# Nanobody mutations against an Aureispira DUF7793 protein

The target was a DUF7793 domain-containing protein from Aureispira.

Target sequence: MEYSTRSLKIIVRPDNIVEVSTRKDWDQPDTLETAKENAEAMQKIIRGKRMAVLSYVPDQYISKDVMAYYDSIESDEVANALIANSFGAKLIVNAFLRLTGRSLGSTEKGKGPMKVFSKKEEAVRWLLEILAETK

Starting nanobody, numbered sequentially rather than by an antibody scheme: QVQLVESGGGLVQAGGSLRLSCAASGFTGRVWRMEWYRQAPGKEREGVALLFGDGHGTRYADSVKGRFTISRDNAKNTVYLQMNSLKPEDTAVYYCNVAAGKNAPDSENYWGQGTQVTVSA

Predicted structure:
Amino acid sequence: MEYSTRSLKIIVRPDNIVEVSTRKDWDQPDTLETAKENAEAMQKIIRGKRMAVLSYVPDQYISKDVMAYYDSIESDEVANALIANSFGAKLIVNAFLRLTGRSLGSTEKGKGPMKVFSKKEEAVRWLLEILAETK
Amino acid sequence: QVQLVESGGGLVQAGGSLRLSCAASGFTGRVWRMEWYRQAPGKEREGVALLFGDGHGTRYADSVKGRFTISRDNAKNTVYLQMNSLKPEDTAVYYCNVAAGKNAPDSENYWGQGTQVTVSA
Repeated sequence: MEYSTRSLKIIVRPDNIVEVSTRKDWDQPDTLETAKENAEAMQKIIRGKRMAVLSYVPDQYISKDVMAYYDSIESDEVANALIANSFGAKLIVNAFLRLTGRSLGSTEKGKGPMKVFSKKEEAVRWLLEILAETK
Repeated sequence: QVQLVESGGGLVQAGGSLRLSCAASGFTGRVWRMEWYRQAPGKEREGVALLFGDGHGTRYADSVKGRFTISRDNAKNTVYLQMNSLKPEDTAVYYCNVAAGKNAPDSENYWGQGTQVTVSA
């Protein structure tokens, strides 16, 4: 099942992984307004369900305010896998970790673990392992 | 058809300078980022420098910060890497990478063939 916001493409898989990427036709960095729209769409999809998220890290600038906003919101996903293949995408992940104080692989602030992958297959395998665990 | 052609590599003594060029052609959409990578023999390829689209600046690997500068000539559609105070450990094949799409399942990342930089002691 496919959903979209102004900036995101969201695919809900039959295995309860939610894939998130920036739309091809979106050519601007997210603002707080578009970030709020994205978060609301994701919350509606995940609410009351056991789901994991696979996120493609965008190749464009993300402000500190938008990063902090995404960290501040409540979310129910059991895990978040970040796909980061480029030098720039890895720098964005590192900036997020420094800004928020989160550590990769740990469950902090009542949120599921977050892990970075270069290959989708490895990310999916890890997410499915988490989804298969007892609550 | 997108093509990237690196040039400007060569042999230089430690402490010297080189300027690498990456001529880009065939893009039909916005270029989101331009990056330089390098790969030394027997090592994994590593990111060196990043240039975001206008208004968001540049980023560098810690090992080259203060010595290397990435820049762009919009009129020539060319990306540069100015390398100063070169060290033997900078010896590598340098690759240009350009993203013409977003980081997505079907993203369009393009690589050049690479240019050799050799820094003698």

All structures here were computed, so every effect on binding is a prediction rather than a measurement.

## N103G

N103G, in CDR3, was predicted to weaken binding relative to the starting nanobody, which remained the template. Asn103 had hydrogen-bonded to the backbone of target Val57 and Ile83 and rested against Val57, whereas glycine only grazed target Asp59. New contacts elsewhere, including binder Phe52 against target Tyr61, apparently could not replace a side-chain amide that tied the loop to the target's main chain.

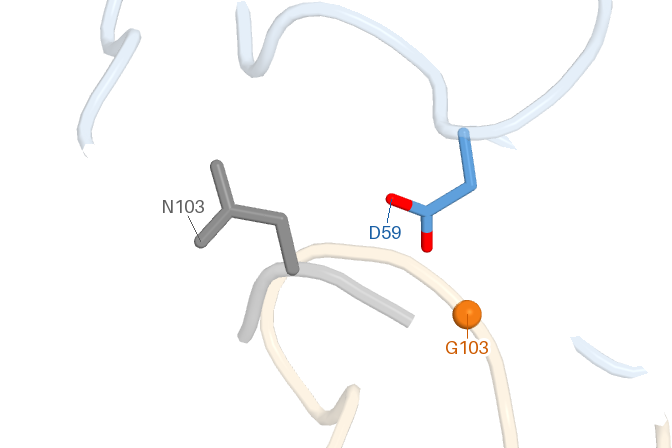
N103G near target Asp59, with the old binder laid onto the new pose; in close-ups the old side chain is gray, the new one orange and target residues blue. Only one of the repeated predictions is pictured each time, with dashes for its possible hydrogen bonds; the text goes by what most predictions agree on, which may be fewer bonds.

## D106E

The CDR3 mutation D106E was predicted to be neutral and was not kept. Asp106 had formed a salt bridge with target Lys24, and the longer glutamate paired with target Lys9 instead. Trading one lysine for another probably left little net difference.

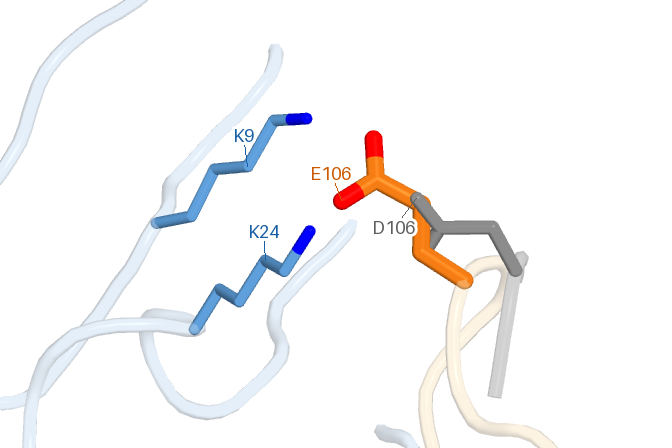
D106E with target Lys9 and Lys24.

## G101K

With G101K, also in CDR3, the candidate was expected to bind about as well as the template. Gly101 had no persistent contact, while lysine lay against target Trp26 and Asp27 and hydrogen-bonded to the Trp26 backbone. The cost of ordering a flexible side chain may have offset these gains. The template retained glycine.

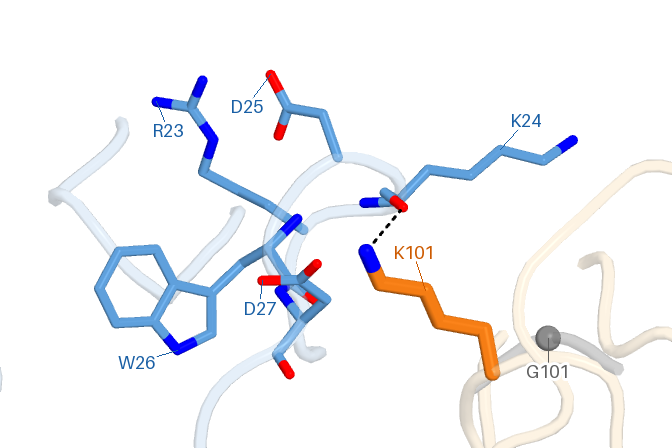
G101K beside the target loop from Arg23 to Asp27.

## P105K

P105K was predicted to be strongly deleterious and was dropped. In the template, this CDR3 proline sat against Tyr56 on a target strand. The candidate could not be placed reliably on the target, so its contacts were unknown. A long, charged side chain plausibly made a poor substitute for a compact ring that both covered the tyrosine and restrained the loop.

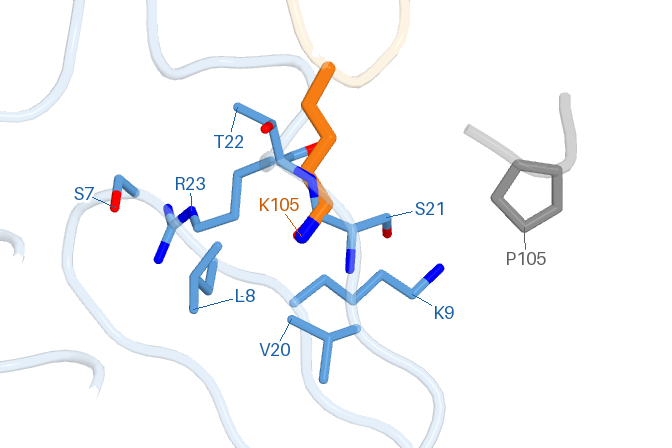
P105K laid onto the earlier design's pose, near target Ser7 to Lys9 and Val20 to Arg23.

## K102H

The candidate carrying K102H in CDR3 was expected to be a stronger binder and became the template. Histidine did what lysine had done, touching target Thr22 and hydrogen-bonding to Gln60 and the Trp26 backbone. The only addition was contact between binder Asn103 and target Tyr56. The contacts therefore explained little, although a ring with fewer rotatable bonds may have made the same interactions at a lower entropic cost.

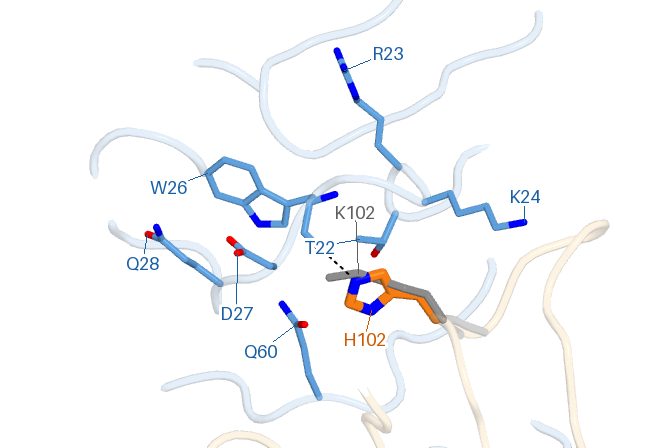
K102H among target residues including Thr22, Trp26 and Gln60.

## A100R

Added to K102H, A100R was predicted to be beneficial and was carried forward. Ala100, in CDR3, had no lasting contact with the target, and arginine brought a positive charge close to target Lys24, which would ordinarily be unfavorable.

However, binder Glu108 now lay against that lysine and formed a salt bridge with it, and binder His102 reached target Pro58. Some packing was lost, including binder Trp32 against target Asp27 and binder Asn103 against target Tyr56. The benefit may have been indirect, arising from how CDR3 settled around the arginine.

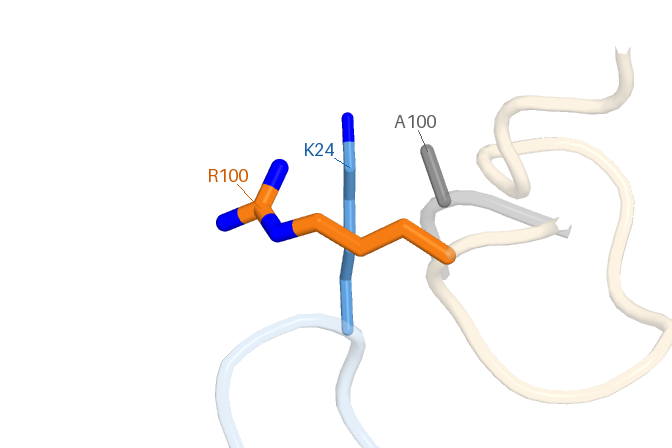
A100R beside target Lys24.

## P105A

P105A was predicted to weaken binding compared with the new template, so proline stayed. Alanine still touched target Tyr56, but binder His102 lost target Pro58, and binder Asn103 lost its hydrogen bond to the target Val57 backbone. Added CDR1 contacts did not appear to compensate. Together with P105K, this suggested that proline mattered for shaping CDR3 as well as for its own packing.

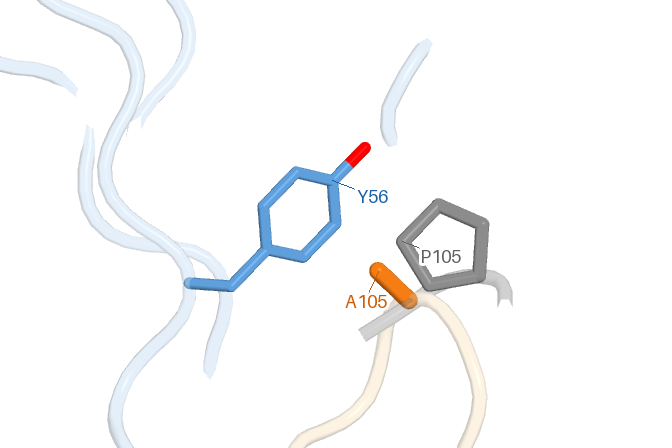
P105A against target Tyr56.

## L51I

The CDR2 mutation L51I was predicted to be deleterious and was set aside. Neither side chain engaged the target consistently, yet binder His102 lost its contact with target Pro58. A β-branched residue might have disturbed the nanobody's own packing, but the contacts offered no direct explanation.

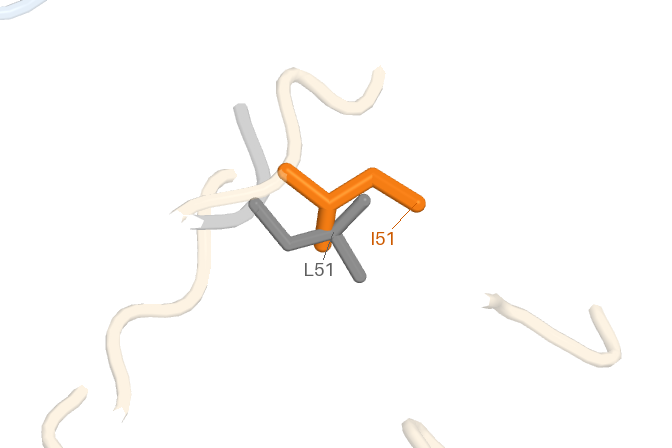
L51I, with no target residue close enough to be drawn.

## G47A

G47A, in the framework, gave a candidate expected to be a much weaker binder, and it was not kept. Gly47 had only brushed Phe87, which lies in a target helix, and alanine pressed against it. Meanwhile, binder Tyr37 lost both its packing against Phe87 and its hydrogen bond to that residue's backbone, and binder Glu35 lost its bond to the target Gly88 backbone. A single methyl group seemed enough to keep the helix from seating against the framework.

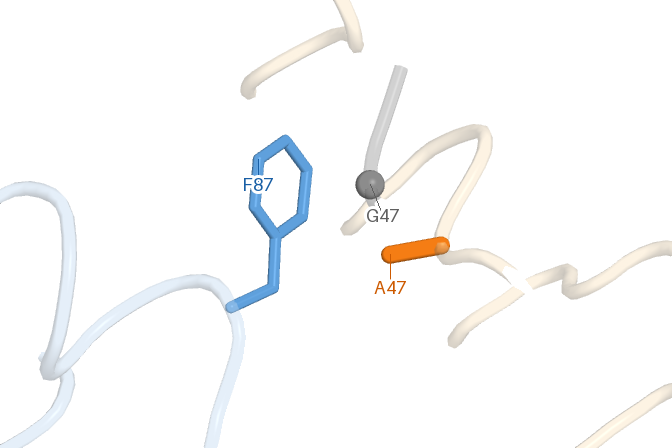
G47A next to target Phe87.

## G47T

G47T was predicted to weaken binding severely, leaving glycine in the template. Where glycine had allowed a light touch on target Phe87, threonine yielded no trustworthy model of the complex. The result fitted the inference from alanine that Phe87 needed the space left by the absent side chain.

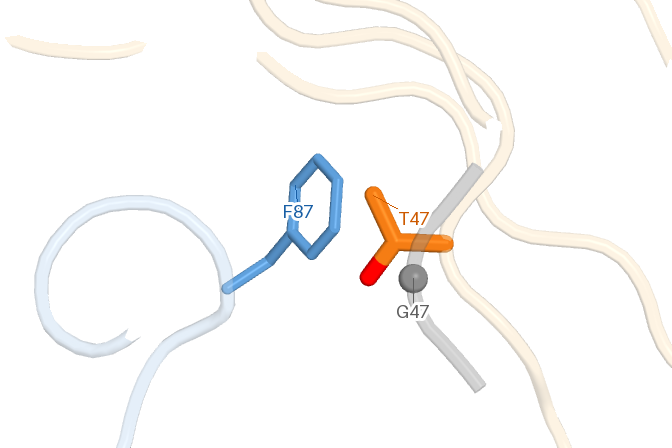
G47T with target Phe87.

## H102K

H102K, which restored the original lysine with Arg100 now present, was predicted to be deleterious. Lysine preserved the contacts with target Thr22, Gln60 and the Trp26 backbone and even added a hydrogen bond to Gln60, but it lacked histidine's packing against Pro58. Histidine was thus favored with either alanine or arginine at binder position 100, perhaps for its compact, rigid ring, and it was retained.

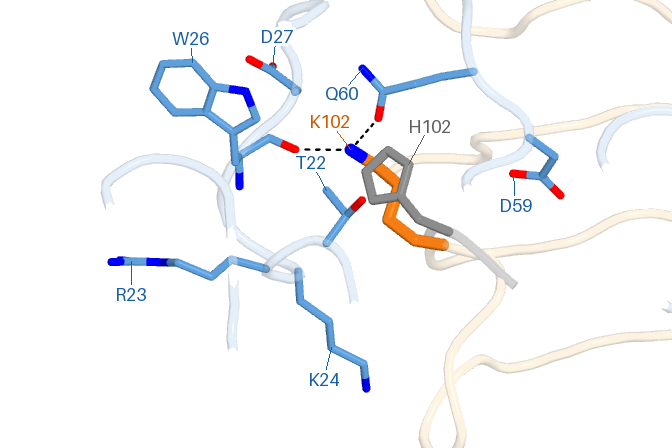
H102K among target residues including Thr22, Trp26 and Gln60.

## N103L

The N103L candidate was expected to be a far weaker binder and was discarded. In this template, Asn103 hydrogen-bonded to the backbone of target Val57, Ile83 and Asn85, touched Ala89, and bonded through its own backbone to target Asp59. Leucine merely leaned on target Pro58 and Asp59, and binder His102 and Glu108 lost packing too.

Leucine is close to asparagine in size, but its side chain cannot form hydrogen bonds. Both it and glycine pointed to a need for the amide, with hydrophobic bulk possibly an added burden among polar backbone groups.

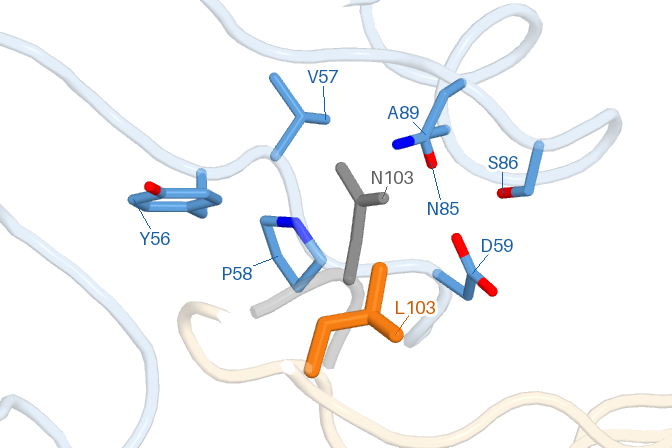
N103L with target Tyr56 to Asp59, Asn85, Ser86 and Ala89.

## L50D

In CDR2, L50D was predicted to weaken binding and was not adopted. Aspartate touched target Phe87 as leucine had, but a carboxylate is costly to strip of water and probably suited that nonpolar ring poorly. Binder Arg59 gained contacts with target Asp59 and Gly88, while binder Phe52 and His56 both came away from target Tyr61.

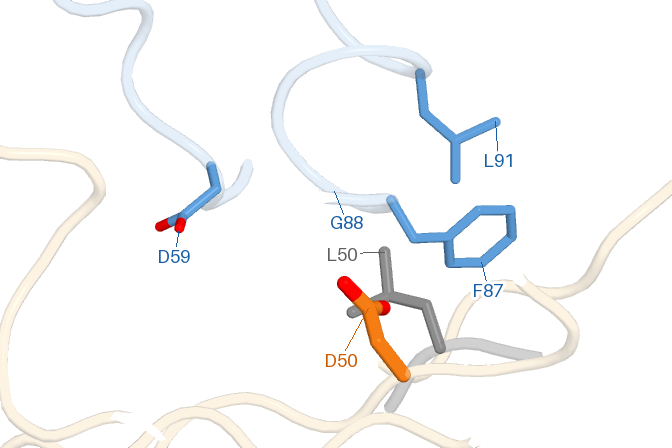
L50D with target Asp59, Phe87, Gly88 and Leu91.

## D106F

D106F was predicted to be deleterious, so the template kept aspartate. Asp106 had rested against target Lys24 and hydrogen-bonded to it through the binder's backbone. Phenylalanine lay against target Arg23 and Lys24 without that bond, and binder Glu108 lost its packing and salt bridge with Lys24. Since glutamate had been tolerated in the starting template, an acidic residue seemed the better match for this basic patch.

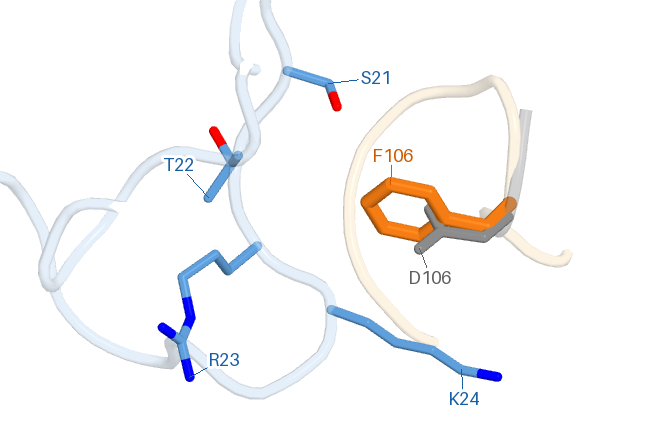
D106F beside target Ser21 to Lys24.

## L50F

L50F was predicted to be neutral, and leucine stayed. Phenylalanine maintained the contact with target Phe87 and extended to Asp59 and Gly88, with no changes elsewhere. Read alongside L50D, this suggested that hydrophobic character mattered more here than additional surface.

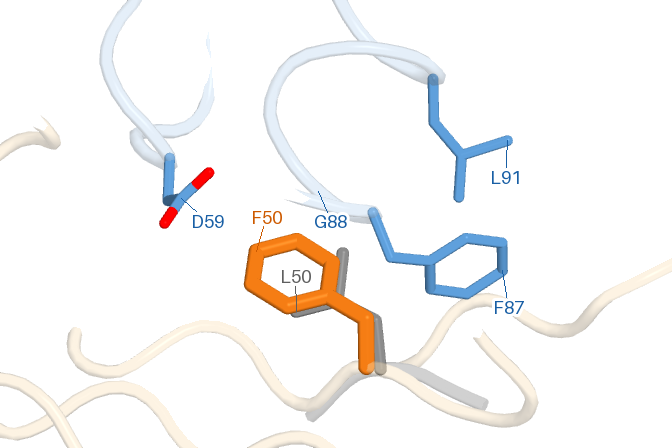
L50F with target Asp59, Phe87, Gly88 and Leu91.

## The final design and what the target favors

The best design was A100R/K102H. It was expected to be a much stronger binder than the starting nanobody, although its interface was modeled with only moderate confidence.

Final sequence: QVQLVESGGGLVQAGGSLRLSCAASGFTGRVWRMEWYRQAPGKEREGVALLFGDGHGTRYADSVKGRFTISRDNAKNTVYLQMNSLKPEDTAVYYCNVARGHNAPDSENYWGQGTQVTVSA

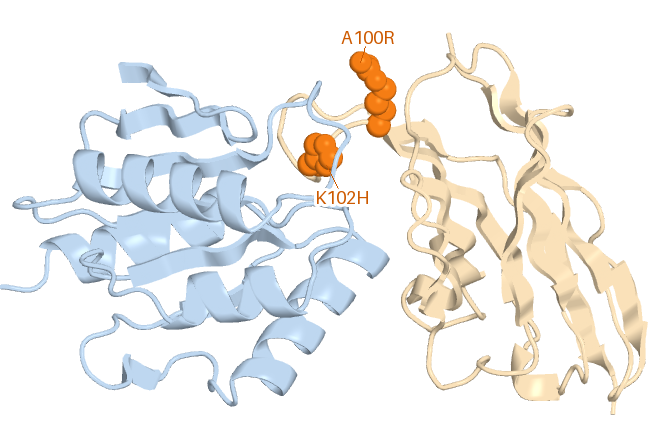
The whole final complex, with the target pale blue, the binder pale orange and the A100R/K102H side chains as orange spheres.

The predictions favored a binder that held the target in two places. In CDR3, they favored the Asn103 amide for bonding to the target backbone, Pro105 against target Tyr56, and histidine over lysine at position 102, beside target Thr22, Trp26 and Gln60. Around target Lys24, they favored an acidic residue at binder position 106 and arginine at 100, whose benefit came with a salt bridge from binder Glu108.

Around target Phe87, they favored glycine at binder position 47 and a hydrophobic leucine or phenylalanine at 50, with binder Glu35 and Tyr37 free to reach the helix backbone.

The changes predicted to be most harmful in the binder were a side chain at 47, leucine at 103 and lysine at 105. Aspartate at 50, isoleucine at 51, glycine at 103, alanine at 105 and phenylalanine at 106 were also disfavored. Extra contacts alone, as with G101K and L50F, brought no predicted gain.